# An antibody Fv against NADH-dependent phenylglyoxylate dehydrogenase subunit beta

The binder covers a surface of short helices, loops and strands on NADH-dependent phenylglyoxylate dehydrogenase subunit beta, where nonpolar patches lie among charged side chains. All structures and binding outcomes here come from computation, not experiment.

Target: MKRIMINKDLCTGCLNCYIACIAEHNEKGKSVFDVDLEDIENESRNHITLDSNKKPTPIFCRHCDNPECVITCMSGAMTKDKTTGIVSYDKDKCASCFMCVMSCPYGVLKAESKNKKVVVKCDMCNDRATPRCVENCPTGAIYLDEEG

Starting design: VH: QVQLQQSDAELVKPGASVKISCKASGYTYTYYSIHWVKQKPEQGLEWIGYIDIYDGDTKYNEKFKGKATLTADKSSSTAYMQLNSLTSEDSAVYFCKMGQAMYWGQGTTLTVSS VL: DIVMTQSQKFMSTSLGNRVSVTCKASQNVFTILAWFQQKPGQSPKTLIYSASFRHSGVPDRFTGSGSGTDFTLTINNVQSEDLAEYFCQQTLNEPYTFGGGTKLEIK

Numbering runs sequentially along each chain. Binder residues carry VH or VL, and unprefixed residues belong to the target.

## The strands and neighbouring loops

How does VH Y29D + VH T30V + VL E94L compare with the starting design?

It ranks lower and is dropped. VH Y29 had hydrogen-bonded to N7 and rested against Y143, VH T30 grazed L144 and D145, and VL E94 formed a salt bridge with R128. Losing the ring or the charge pair could matter, but the variant cannot be placed reliably.

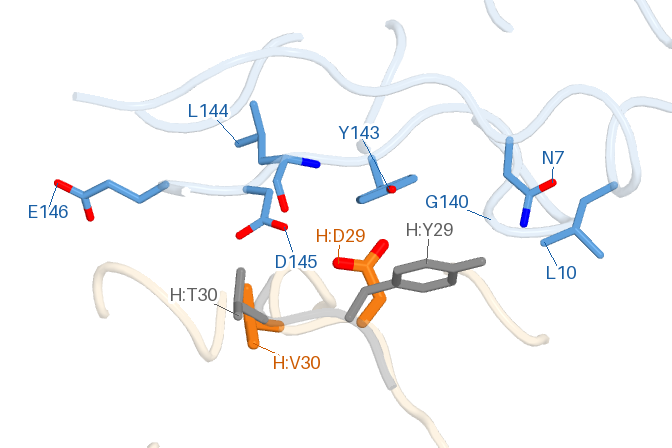
VH Y29D + VH T30V overlaid on the earlier pose near N7, Y143 and D145, with old side chains gray, new ones orange and target residues blue. Here and below, any dashes link polar atoms that lie close in one sampled model; some don't hold up in repeat predictions, and the text doesn't count them.

What follows from VH Y31W + VH Y50D + VL F53I?

Predicted affinity falls, so the starting design stays. VH Y31 had hydrogen-bonded to T130 and VH Y50 to E135, while VL F53 covered T12, G13 and C14. The new pose is uncertain, though an aspartate near E135 could be repelled.

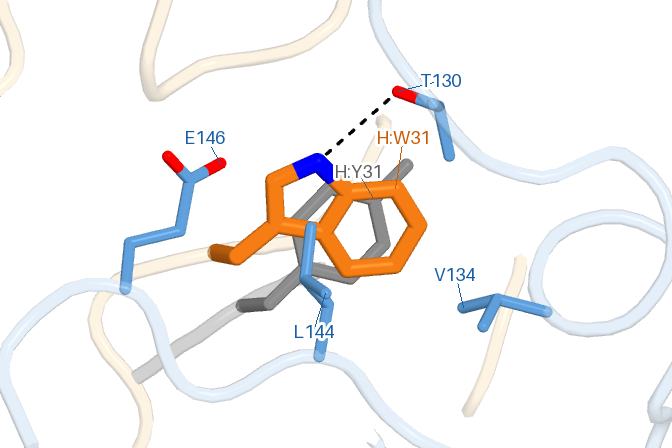
VH Y31W beside T130, V134, L144 and E146.

And VH Y29E + VH Y31N + VH Y54H?

This set is predicted to weaken binding and is discarded. The tyrosines had lain against Y143, L144 and E146, respectively. Smaller polar replacements may cover these strands less well, although no dependable pose confirms it.

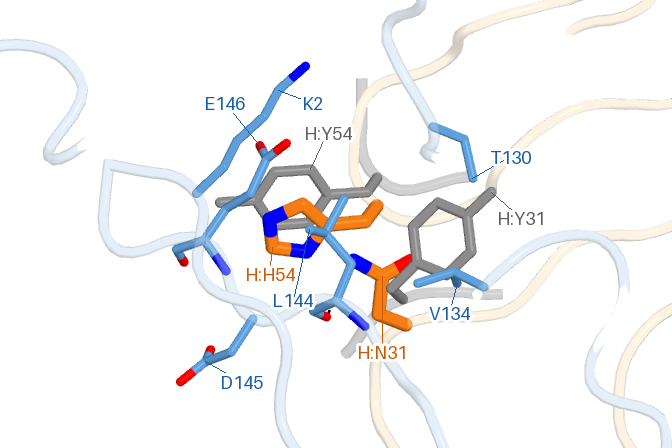
VH Y31N + VH Y54H near K2, T130, L144 and E146.

Where does VH Y50L + VL F53Y + VL L92F rank?

It ranks lower than the start, which is retained. Leucine cannot reproduce the hydrogen bond from VH Y50 to E135, and phenylalanine adds bulk where VL L92 met V32. With the pose unresolved, neither can be singled out.

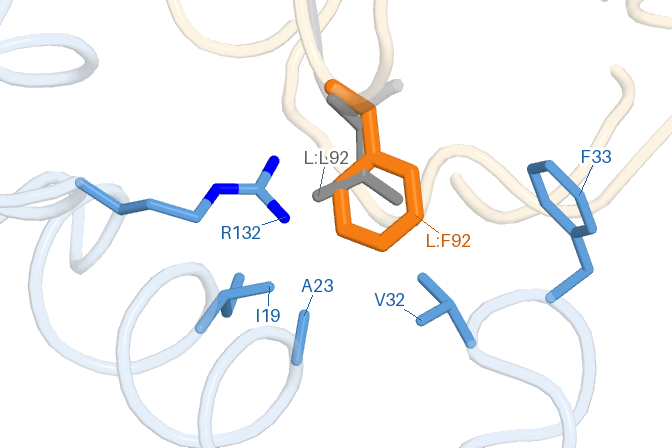
VL L92F among I19, A23, V32, F33 and R132.

## Around E135 and I19

What does VH G99Q do alone?

Predicted affinity rises, and the change is kept. In CDR-H3, glycine only brushed C137, whereas glutamine lightly reaches E135 and P138 as well. VL T91 gains a hydrogen bond to N136, while VH A101 loses its backbone bond to P138. The benefit may therefore come from a resettled interface.

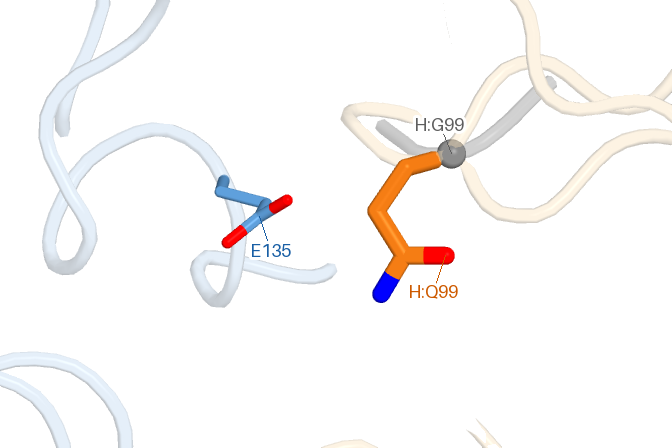
VH G99Q beside E135.

How does VL F30Y + VL I32L fare on that background?

The modelled interface improves, and both changes carry forward. In CDR-L1, VL Y30 still lies against I19 and L37 but gives up V35, while VL L32 meets N16 and I19 as isoleucine did. A better fit around I19 is plausible, but these similar contacts do not explain the gain.

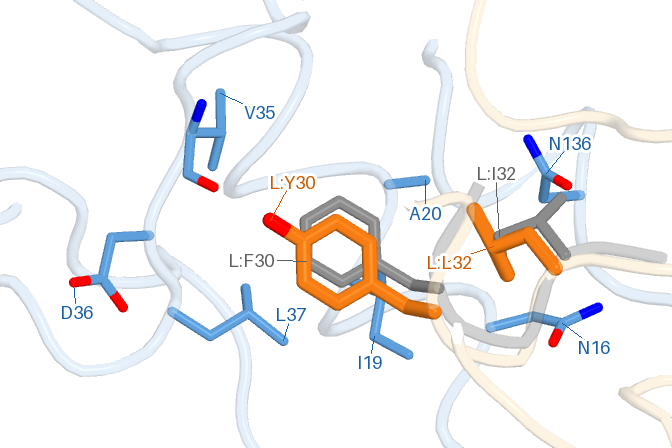
VL F30Y + VL I32L around N16, I19, V35 and L37.

What happens with VH Y31R + VH Y50P + VL L32D?

Predicted affinity falls sharply, and the set is dropped. In the best design so far, VH Y31 lies across K2 and L144 to E146, while VH Y50 only skims R128 and E135. No trustworthy pose emerges, but charge beside nonpolar I19 and proline within an antibody strand could both be costly.

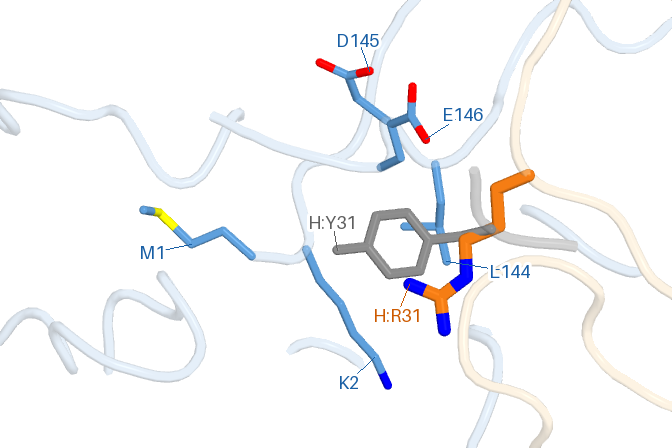
VH Y31R near K2, L144, D145 and E146.

## The 128–140 stretch and its surroundings

What is the effect of VH D57E + VL L92N?

The pair ranks far lower and is set aside. VH D57 had rested on A129, and VL L92 on A23, with its backbone bonded to R132. Asparagine may suit that nonpolar spot poorly, or glutamate may be too long, but the pose is too uncertain to tell.

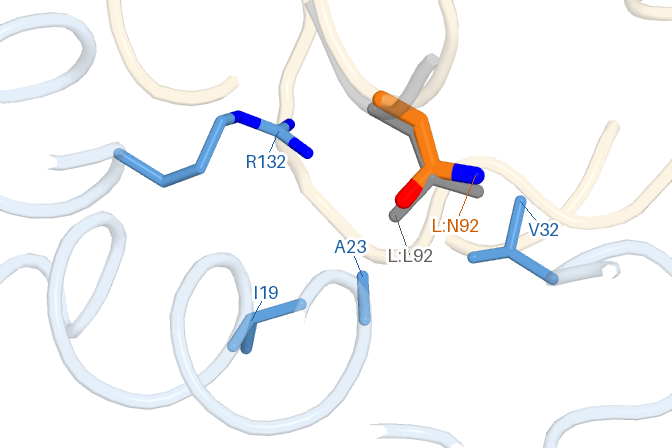
VL L92N overlaid on the earlier pose near I19, A23, V32 and R132.

What about VH A101L + VL H55Y + VL L92I?

This set is predicted to strengthen binding and becomes the best design so far. VH L101 sits against P138, which alanine only grazed, and VL Y55 joins it where histidine had no lasting contact. VL I92 preserves the contacts with A23 and R132, and VH Q100 gains a backbone hydrogen bond with E135. Covering the nonpolar proline ring probably helps, though no change is isolated.

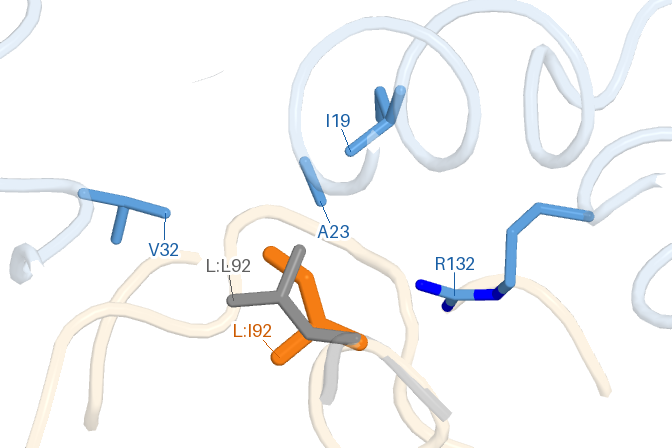
VL L92I beside I19, A23, V32 and R132.

How does VH D52S + VH M102N + VL Y96W compare?

It ranks higher, and all three changes are adopted. VH S52 keeps the hydrogen bond to T130 without a charge. VH N102 loses methionine's faint contacts, and VL W96 gives up tyrosine's hydrogen bond to R132. The gain may arise elsewhere, since VH T30 now hydrogen-bonds to D145 and VH Q100 leans on N136.

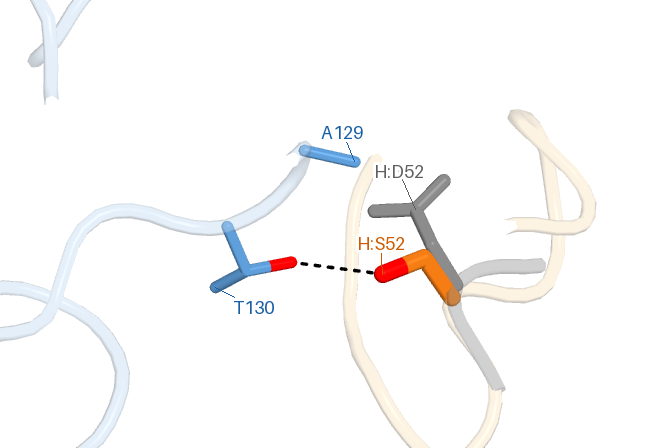
VH D52S beside A129 and T130.

## The rim and the CDR-H3 contacts

What comes of VH Y29Q + VL F53L?

The modelled interface deteriorates, so both aromatics stay. VH Q29 retains Y143 but loses D145, and VL L53 holds C14 but leaves T12 and G13. Hydrogen bonds from VH T30 to D145 and VH S52 to T130 also disappear. The original rings seem to cover these surfaces more fully.

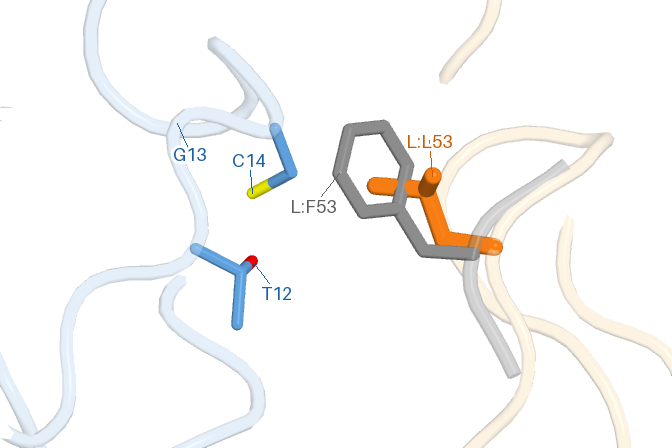
VL F53L beside T12, G13 and C14.

How does the model respond to VH D55N + VH L101R + VL T91K?

Predicted affinity falls, and none is kept. Neutral VH N55 forfeits the salt bridge with K2. VH R101 only brushes T139, where leucine now sits snugly, and VL K91 loses the backbone bond to R132. The lost charge pair and looser fit may both contribute.

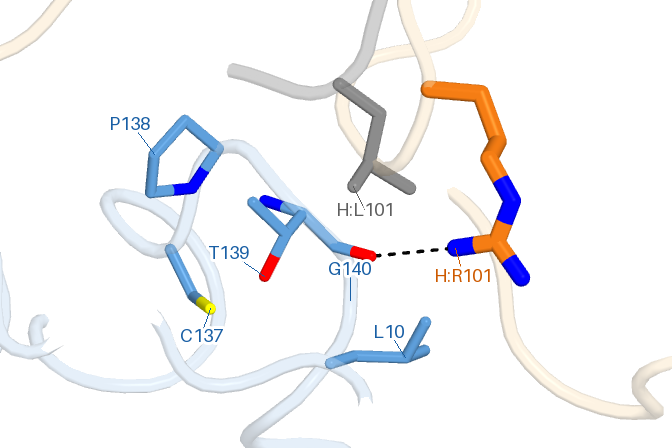
VH L101R near L10, P138, T139 and G140.

Where does VH S33T + VH D55S + VH Q100W land?

It ranks lower, leaving the best design so far unchanged. VH T33 keeps the hydrogen bond to E135 and adds contact with T130, but VH S55 lets go of K2 and A129. VH W100 lies against G140, abandoning glutamine's hold on E135 and N136. The added bulk apparently cannot offset those losses.

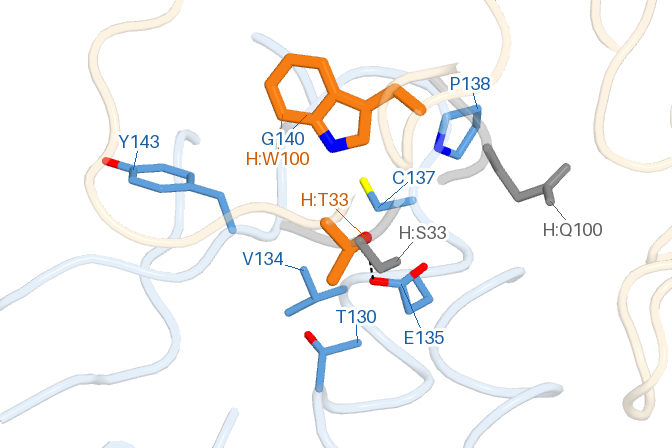
VH Q100W + VH S33T near T130, E135 and G140.

What results from VH Y29F + VH Q99M?

The pair is predicted to weaken binding greatly and is dropped. VH F29 no longer stays against Y143 and D145, VH M99 shifts from E135 to N136, and VH T30 loses its hydrogen bonds to D145. Both changes remove polar groups, which may help position these loops.

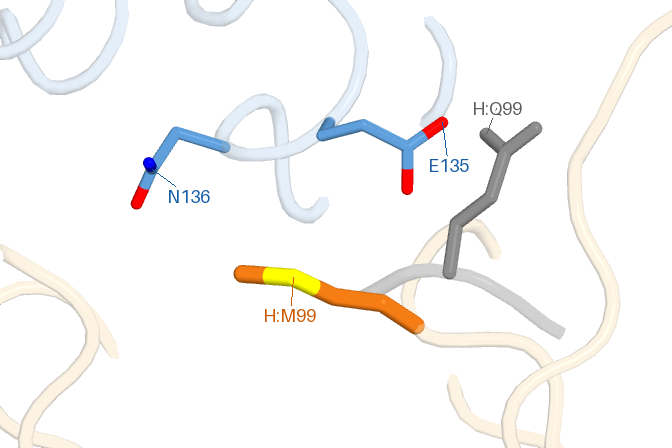
VH Q99M near E135 and N136, with the old binder overlaid on the new pose.

## What this target wants from a binder

The best design overall comes from the VH D52S + VH M102N + VL Y96W round. It ranks far higher than the start, and its interface is confidently modelled.

Final design: VH: QVQLQQSDAELVKPGASVKISCKASGYTYTYYSIHWVKQKPEQGLEWIGYISIYDGDTKYNEKFKGKATLTADKSSSTAYMQLNSLTSEDSAVYFCKMQQLNYWGQGTTLTVSS VL: DIVMTQSQKFMSTSLGNRVSVTCKASQNVYTLLAWFQQKPGQSPKTLIYSASFRYSGVPDRFTGSGSGTDFTLTINNVQSEDLAEYFCQQTINEPWTFGGGTKLEIK

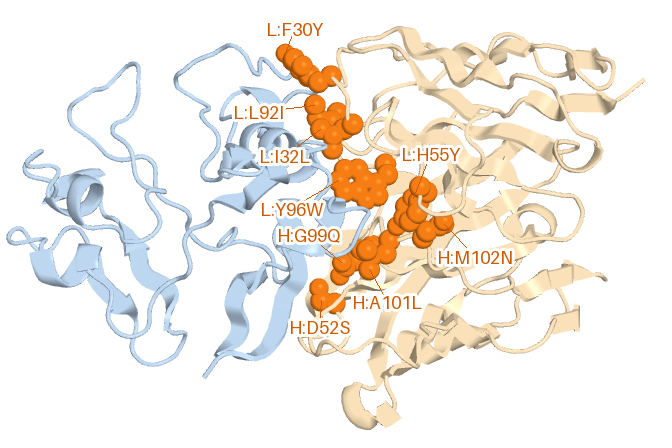
The whole final complex, with the target pale blue, the binder pale orange and side chains that differ from the start as orange spheres.

The predictions favor tyrosines at VH 29 and VH 31 along the strand from Y143 to E146, and an acidic VH D55 opposite K2. Around E135 they favor polar partners: hydrogen bonds from VH S33 and VH H35, with VH Q99 and VH Q100 alongside. VH Y50 and VL E94 engage R128.

Elsewhere they favor close cover by rings and aliphatic side chains: VL Y30 and VL L32 over I19, VL F53 over T12 to C14, VL I92 at A23, and VL Y55 with VH L101 around P138 and T139.

They disfavor replacing the tyrosines at VH 29, 31 and 50, neutralizing VH D55, or putting charged or polar groups at VL 32, VL 92 and VH 101. Only VH G99Q was tested alone, so the other preferences are inferred from grouped changes and modelled contacts.